Engineer: The target is a RelE/ParE-family toxin from Nitrospirota, part of a type II toxin-antitoxin system, and the binder is a nanobody. The site is mostly helical and chemically mixed: small and greasy side chains sit among lysines and a group of glutamates, with an aromatic loop nearby. A binder has to cover the greasy parts without leaving charges badly matched. Here are the starting sequences, each numbered sequentially from its first residue.
Target: MGWEVWLYQSVRGDSPIEAFLDDLPIKARAKCIAYLEALEEHGFELPRSFIAKLRGNIWELRPEWAGTEYRLFYVAMVGRRFVVLHAITKKSQKVKAKDIELAEARHNEILERWHHETTPPIRPRTE
Starting binder: EVQLVESGGGTVQPGGSLRLSCEVSGTDFGMYIMGWDRQAPGKQRELVATITMLGYKLYADSVKGRFAISRDKDKNTVYLEMNNLKPEDTAVYYCDVYMIPIDDGGFVESWGQGTQVTVSS

Backbone model:
Amino acid sequence: MGWEVWLYQSVRGDSPIEAFLDDLPIKARAKCIAYLEALEEHGFELPRSFIAKLRGNIWELRPEWAGTEYRLFYVAMVGRRFVVLHAITKKSQKVKAKDIELAEARHNEILERWHHETTPPIRPRTE
Amino acid sequence: EVQLVESGGGTVQPGGSLRLSCEVSGTDFGMYIMGWDRQAPGKQRELVATITMLGYKLYADSVKGRFAISRDKDKNTVYLEMNNLKPEDTAVYYCDVYMIPIDDGGFVESWGQGTQVTVSS
Repeated sequence: MGWEVWLYQSVRGDSPIEAFLDDLPIKARAKCIAYLEALEEHGFELPRSFIAKLRGNIWELRPEWAGTEYRLFYVAMVGRRFVVLHAITKKSQKVKAKDIELAEARHNEILERWHHETTPPIRPRTE
Repeated sequence: EVQLVESGGGTVQPGGSLRLSCEVSGTDFGMYIMGWDRQAPGKQRELVATITMLGYKLYADSVKGRFAISRDKDKNTVYLEMNNLKPEDTAVYYCDVYMIPIDDGGFVESWGQGTQVTVSS
């Protein structure tokens, strides 16, 4: 039973997550995409090495390549969709509060924009 | 045990074409990233192309528009079609597979012995 993965999109039509992925080395990008594909296929059934719940409704996806850890923060939304809200290269042992707060702010922004915007607040990751 | 069997290398003139194949056995193909690296004499191994388990394709800038990666899930085989070959494409080409083992959640990498591609000018 599958899920769709979508990305946060700003009012200007940009996705910071796409920009983050495009700046990664190709093999790191491939691993992040494979983790997003695994999320589409398995959702909450992924092992804890792939996903972890942070706080509230925010989850993290945990790709790694060559000793470098990445985090993609996401939320489940209606219609069997996961929406990726924020992405980082992890610099320390703990995810910083500012990154979780940004993901939460973007989630609230998506909800405020859901029915009232000409620019959609999310886009499919596979455009 | 994962096994990789590469084929399709050879010698061609500039502008020529080759198709590399890599058959993967001993694993479930659905949770893997597959791809091709190459290494020319005296140079570091570099990524050429990669394909994710759901078909997303990535290429090094040096081969975009000339090379095409694809896979056949029924045969557990990944292909690299190389067109408009140039002398700088001369290298040993290695098939790579990254696997997601259920029990540790990380990727496990396997790669083959390589196949020689020579573009003679």

Analyst: No measured affinities stand behind what follows; the structures and the binding outcomes alike are computed predictions.

Engineer: The first candidate makes two replacements in the binder's CDR3: isoleucine 100 to leucine and proline 101 to aspartate. Ile100 rests against the target's Phe50, while Pro101 has no lasting contact with the target. Summarise the binding consequence.

Analyst: Enhanced binding is predicted, so both replacements carry forward in the current lead. Leu100 still covers Phe50, and Asp101 still touches nothing steadily. Binder Tyr32, in CDR1, now packs against Glu37 and Ala38 and hydrogen-bonds to Glu41. Those new contacts may explain the gain, but the pair was tested together, so neither replacement can claim it.

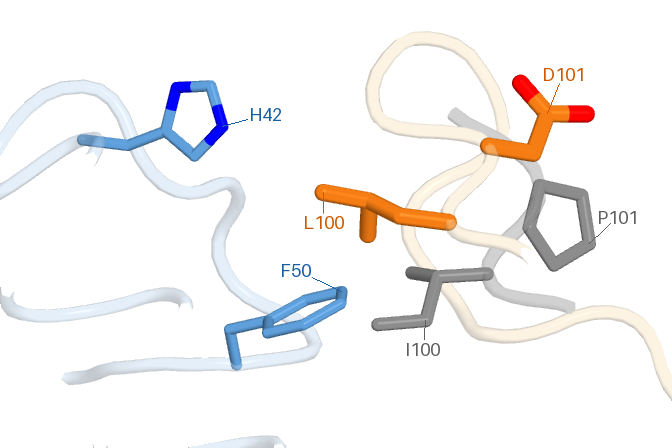
Isoleucine 100 to leucine and proline 101 to aspartate, with target residues His42 and Phe50; the old side chains are gray, the new ones orange and the target's residues blue. In every panel, a dashed line is a polar contact in that particular model; some don't hold up in repeat predictions, and the text doesn't count them.

Engineer: Next, threonine 52 to lysine in CDR2, with glycine 105 to leucine in CDR3. Thr52 packs on the target's Ile33 and hydrogen-bonds to Glu37; Gly105 offers a backbone hydrogen bond to Ser49. Would this candidate outcompete the current lead?

Analyst: No, it would plausibly lose, and by a large predicted margin. The model places neither new side chain reliably, so the contacts cannot say how each one fails. Both are much bulkier than what they replace, and poor accommodation is a reasonable inference.

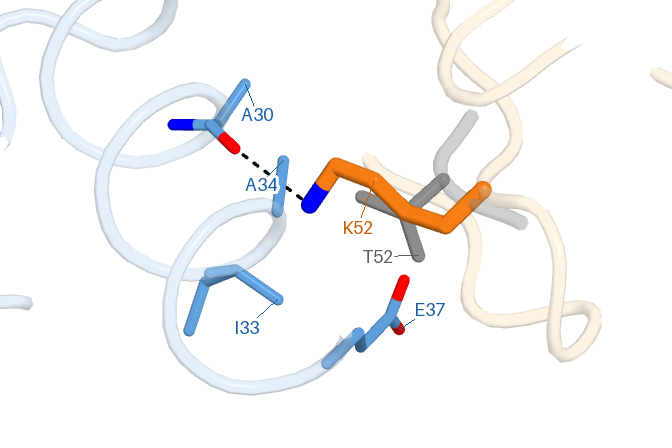
Threonine 52 to lysine, with target residues Ala30, Ile33, Ala34 and Glu37.

Engineer: Now leucine 58 to proline, in CDR2. Leu58 lies over Ile26, Arg29 and Ala30 of the target. Does the candidate outperform the current lead at binding?

Analyst: No, it is predicted to underperform. Pro58 keeps only Ile26, although binder Tyr56 picks up Arg29. The likely reason is lost greasy coverage, since proline's compact ring reaches less of the surface than leucine does.

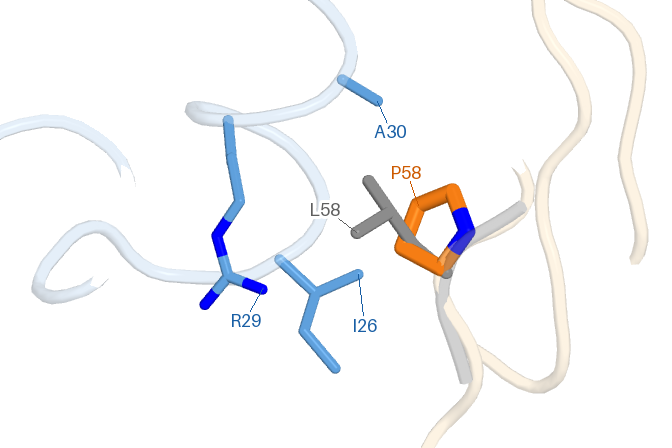
Leucine 58 to proline, with target residues Ile26, Arg29 and Ala30.

Engineer: Threonine 50 to glutamine, also in CDR2. Thr50 only grazes the target's Ile26 and Ala30. How does this candidate stack up against the current lead?

Analyst: Roughly level, by prediction, so the lead stays as it was. Gln50 makes similarly light contact with Ile26 and Ala30, and now with Lys27. A longer polar side chain that gains only a glancing touch probably changes little.

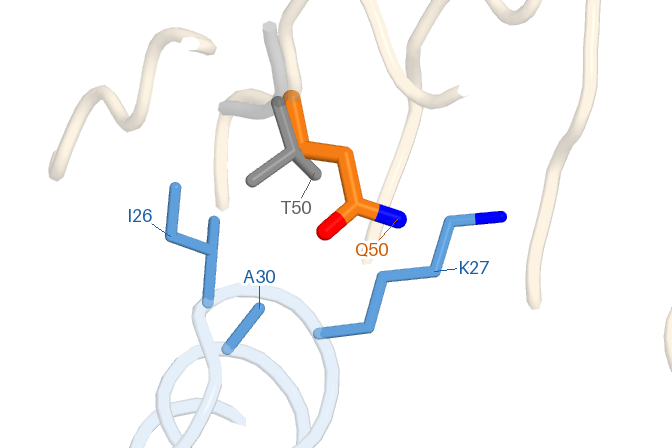
Threonine 50 to glutamine, with target residues Ile26, Lys27 and Ala30.

Engineer: Aspartate 96 to arginine, in CDR3, reverses a charge. Asp96 forms a salt bridge with the target's Lys27. Summarise the binding consequence.

Analyst: Reduced binding is predicted. Arg96 holds no steady contact with the target, and the salt bridge is gone. Arginine shares lysine's positive charge, so it cannot replace aspartate as a partner for Lys27.

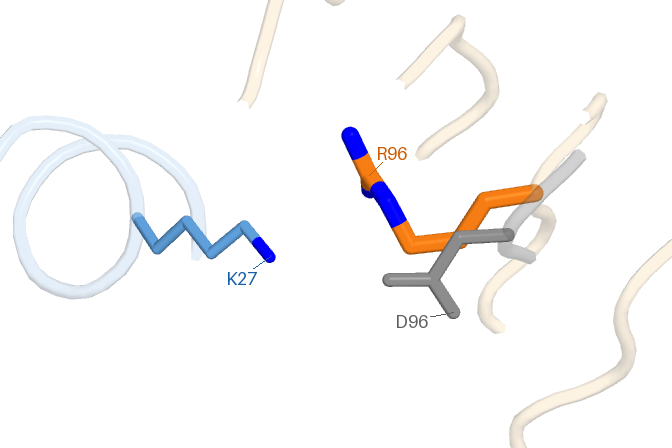
Aspartate 96 to arginine, with target residue Lys27.

Engineer: Threonine 50 to leucine comes with leucine 100 to valine. Thr50 has its light touch on Ile26 and Ala30, and Leu100 covers Phe50. Would this candidate outcompete the current lead?

Analyst: Plausibly not; the prediction has it losing. Leu50 packs against Lys27 and Val100 stays on Phe50, but Tyr32 loses Glu37 and Glu41, and Thr52 loses Ile33. Those losses fit the weaker result, though the pair cannot show which replacement causes them.

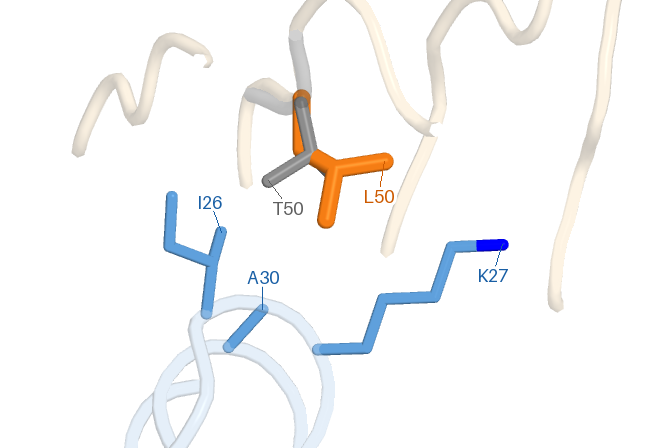
Threonine 50 to leucine, with target residues Ile26, Lys27 and Ala30.

Engineer: Methionine 53 to arginine, in CDR2. Met53 contributes a backbone hydrogen bond to the target's Glu37. Does it outperform the current lead?

Analyst: Yes, it is predicted to outperform, and Arg53 joins the lead. The backbone hydrogen bond to Glu37 remains, and the new side chain forms a salt bridge with Glu41. Tyr98 also gains packing on Trp65. Opposite charges meeting at Glu41 are the likely benefit.

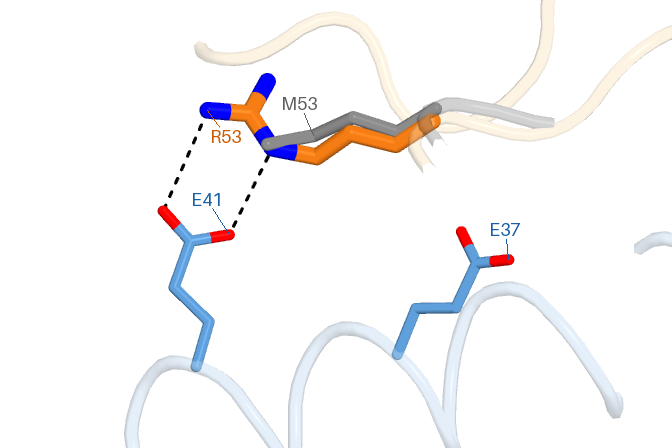
Methionine 53 to arginine, with target residues Glu37 and Glu41.

Engineer: Arginine 53 to glutamine is paired with isoleucine 102 to proline, in CDR3. Arg53 has the contacts just described, and Ile102 brushes the target's Pro47. How does the candidate stack up?

Analyst: Far behind the current lead, by prediction. Gln53 keeps the backbone hydrogen bond to Glu37 but has a hydrogen bond to Glu41 in place of the salt bridge. Pro102 still brushes Pro47, and Tyr32 loses its packing on Glu37. Losing the positive charge probably hurts, but the size of the drop cannot be divided between the two replacements.

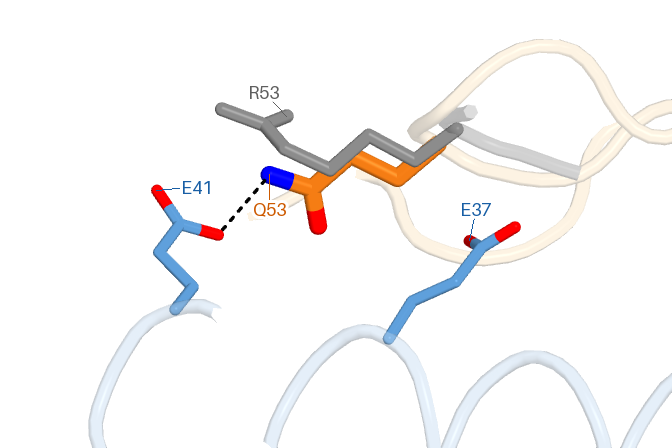
Arginine 53 to glutamine, with target residues Glu37 and Glu41.

Engineer: Tyrosine 98 to phenylalanine, in CDR3, removes one hydroxyl. In the current lead Tyr98 packs on Trp65. Summarise the binding consequence.

Analyst: Unaltered binding is predicted, and the lead keeps its tyrosine. Phe98 packs on Trp65 and also on Lys31. The aromatic ring seems to matter here more than the hydroxyl.

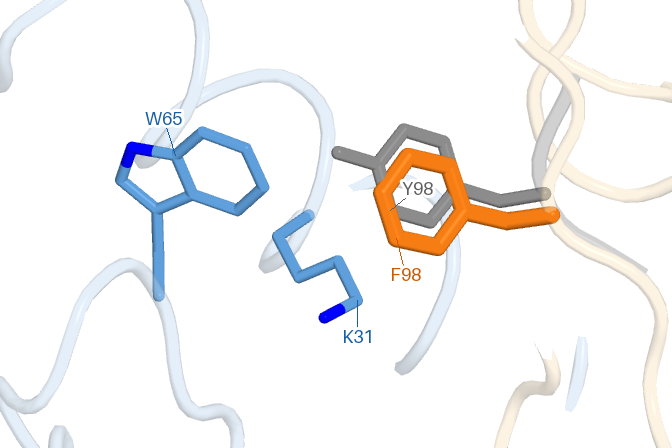
Tyrosine 98 to phenylalanine, with target residues Lys31 and Trp65.

Engineer: Two CDR3 replacements together: glycine 105 to leucine and phenylalanine 107 to tyrosine. Gly105 has its backbone hydrogen bond to Ser49; Phe107 covers Lys31, Ala34, Tyr35 and Phe50. Would this candidate outcompete the current lead?

Analyst: No, it would plausibly lose heavily. Leu105 has only a slight touch on Ser49 and no hydrogen bond, Tyr107 keeps only Lys31, and Tyr32 drops Glu37. Lost greasy coverage is a likely factor, but the two replacements remain entangled.

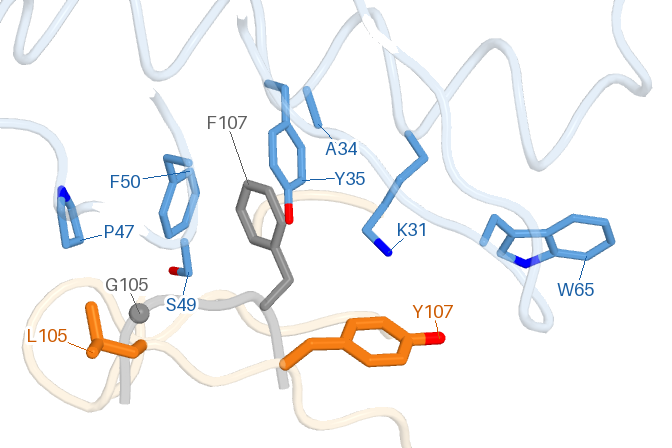
Glycine 105 to leucine and phenylalanine 107 to tyrosine, with target residues Lys31, Ala34, Tyr35, Pro47, Ser49, Phe50 and Trp65.

Engineer: Back to position 98, now tyrosine to arginine. Tyr98 packs on the target's Trp65. Does this candidate outperform the current lead?

Analyst: No, it is predicted to underperform. Arg98 still packs on Trp65 but brings its positive charge close to Lys31. Ile33 of the binder loses Ala30, and Asp96 loses its salt bridge with Lys27. Repulsion between like charges is the probable cause.

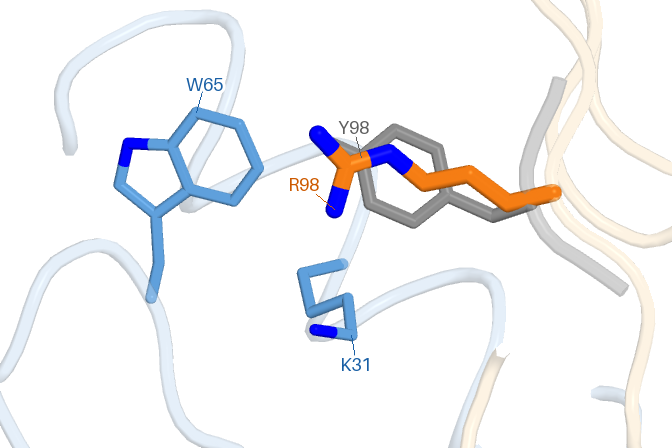
Tyrosine 98 to arginine, with target residues Lys31 and Trp65.

Engineer: Leucine 54 to lysine, in CDR2. Leu54 packs on the target's Glu37 and makes a backbone hydrogen bond to it. How does the candidate stack up against the current lead?

Analyst: Ahead of it, by prediction, so Lys54 is carried forward. Both contacts with Glu37 persist, and the lysine adds a salt bridge with Glu40. A positive charge suits this acidic stretch, which probably explains the gain.

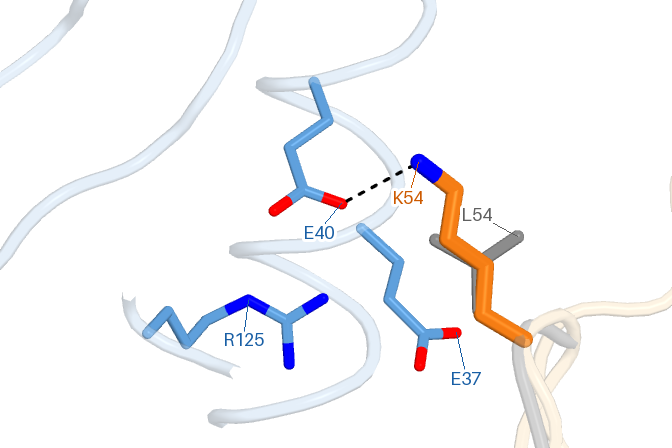
Leucine 54 to lysine, with target residues Glu37, Glu40 and Arg125.

Engineer: Glutamate 109 to aspartate, in CDR3, keeps the charge and shortens the side chain. Glu109 has no lasting contact with the target. Summarise the binding consequence.

Analyst: Reduced binding is predicted. Asp109 makes no steady contact either, though Tyr98 loses its packing on Lys31. That is the only listed change, and it does not clearly explain the result.

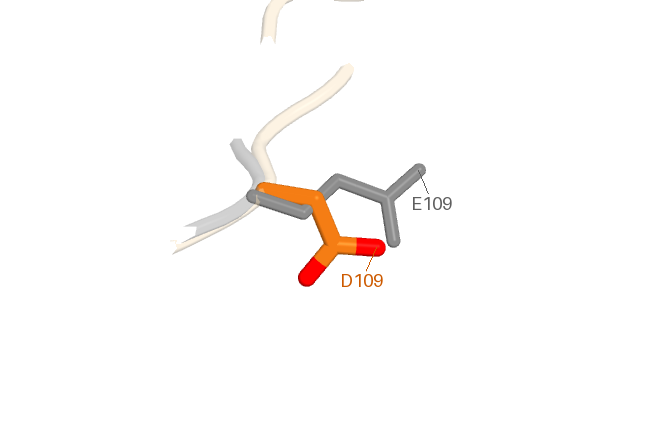
Glutamate 109 to aspartate, with no target residue close enough to be drawn.

Engineer: Threonine 52 to tyrosine, with leucine 100 to histidine. Thr52 packs on Ile33 and hydrogen-bonds to Glu37; Leu100 covers His42 and Phe50. Would this candidate outcompete the current lead?

Analyst: No, it would plausibly lose by a wide margin. Tyr52 packs on Ile33, Ala34 and Glu37 and hydrogen-bonds to the backbone of Ala30; His100 hydrogen-bonds to His42 and stays on Phe50. Yet Tyr32 loses Glu37, Ala38 and Glu41. The new contacts apparently do not repay that loss, and neither replacement can be blamed alone.

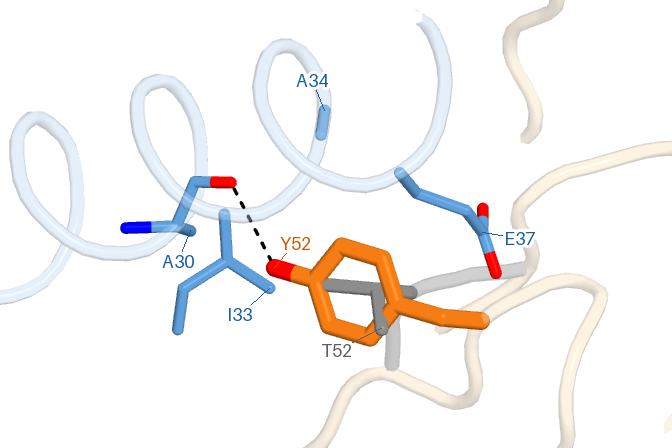
Threonine 52 to tyrosine, with target residues Ala30, Ile33, Ala34 and Glu37.

Engineer: Tyrosine 98 to phenylalanine again, now with Lys54 present. Tyr98 packs on Lys31 and Trp65 in this lead. Does the candidate outperform it?

Analyst: No, they are predicted to perform alike. Phe98 packs on the same two residues, consistent with a hydroxyl that contributes little.

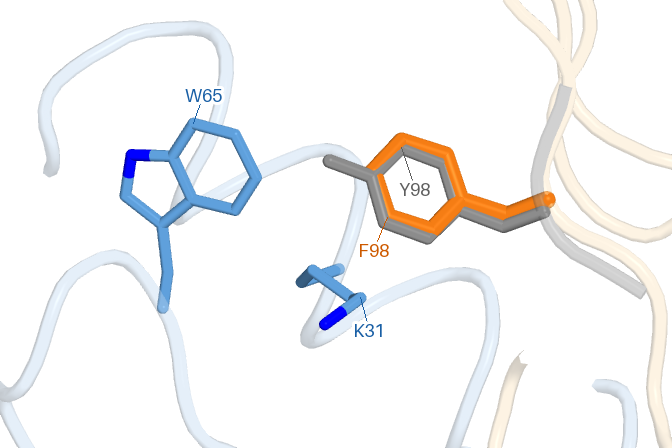
Tyrosine 98 to phenylalanine in the lead carrying Lys54, with target residues Lys31 and Trp65.

Engineer: Phenylalanine 29 to isoleucine, in CDR1, together with glutamate 109 to aspartate. Neither original residue has a lasting contact with the target. How does the candidate stack up?

Analyst: Far behind the current lead, by prediction. Neither new residue reaches the target steadily, and no other contact is listed as changed. The contacts leave this drop unexplained.

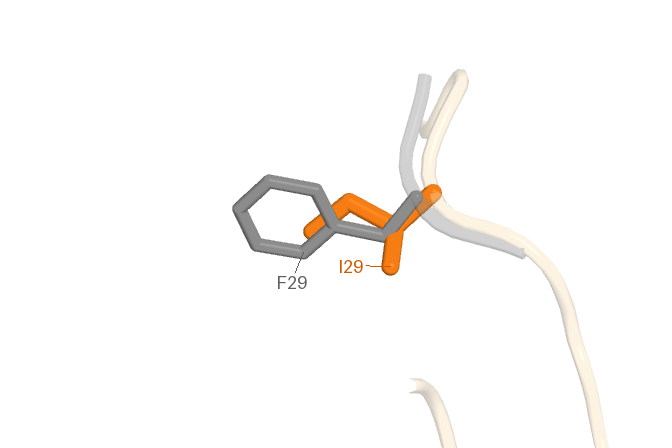
Phenylalanine 29 to isoleucine, with no target residue close enough to be drawn.

Engineer: Lysine 54 to valine. Lys54 packs on Glu37, makes a backbone hydrogen bond to it and forms the salt bridge with Glu40. Summarise the binding consequence.

Analyst: Strongly reduced binding is predicted. Val54 keeps the packing on Glu37 but loses both the backbone hydrogen bond and the salt bridge. Valine has no charge to offer Glu40, which likely accounts for part of the loss.

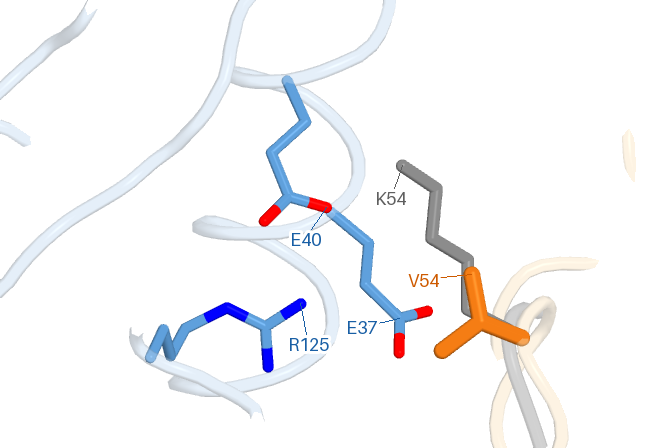
Lysine 54 to valine, with target residues Glu37, Glu40 and Arg125.

Engineer: Which design finishes best, then?

Analyst: The lead with Arg53, Lys54, Leu100 and Asp101, predicted to bind far better than the starting design.
Final binder: EVQLVESGGGTVQPGGSLRLSCEVSGTDFGMYIMGWDRQAPGKQRELVATITRKGYKLYADSVKGRFAISRDKDKNTVYLEMNNLKPEDTAVYYCDVYMLDIDDGGFVESWGQGTQVTVSS

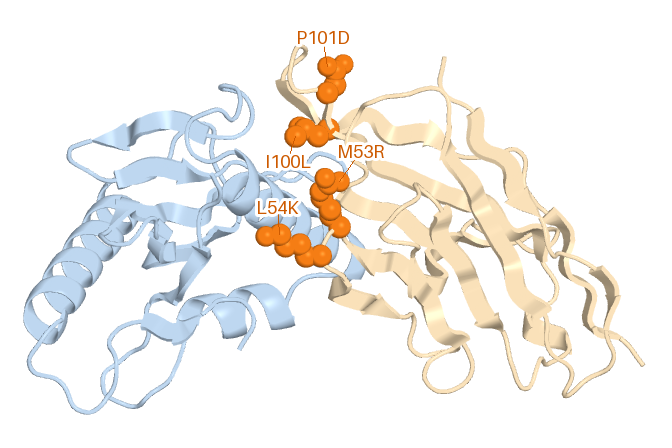
The whole final complex, with the target pale blue, the binder pale orange and the side chains that differ from the start shown as orange spheres.

Engineer: What does this target want from a binder?

Analyst: The predictions favor positive side chains at binder positions 53 and 54, facing the target's Glu41 and Glu40, and a negative one at 96 for Lys27. Position 98 wants an aromatic ring, tyrosine or phenylalanine, and not a positive charge beside Lys31. Leucine at 58 suits the greasy patch around Ile26 and Ala30 better than proline.

Other lessons are less certain because replacements came together. Keeping Thr52, Gly105 and Phe107 looks prudent, as does keeping Leu100 over Phe50. Position 50 tolerates glutamine, while leucine there was tried only within a losing pair. It also seems wise to protect Tyr32's contacts with the glutamates, which disappear in several weaker candidates. Finally, a residue without target contacts is not automatically free to change: Glu109 is best left alone, even though the contacts do not show why.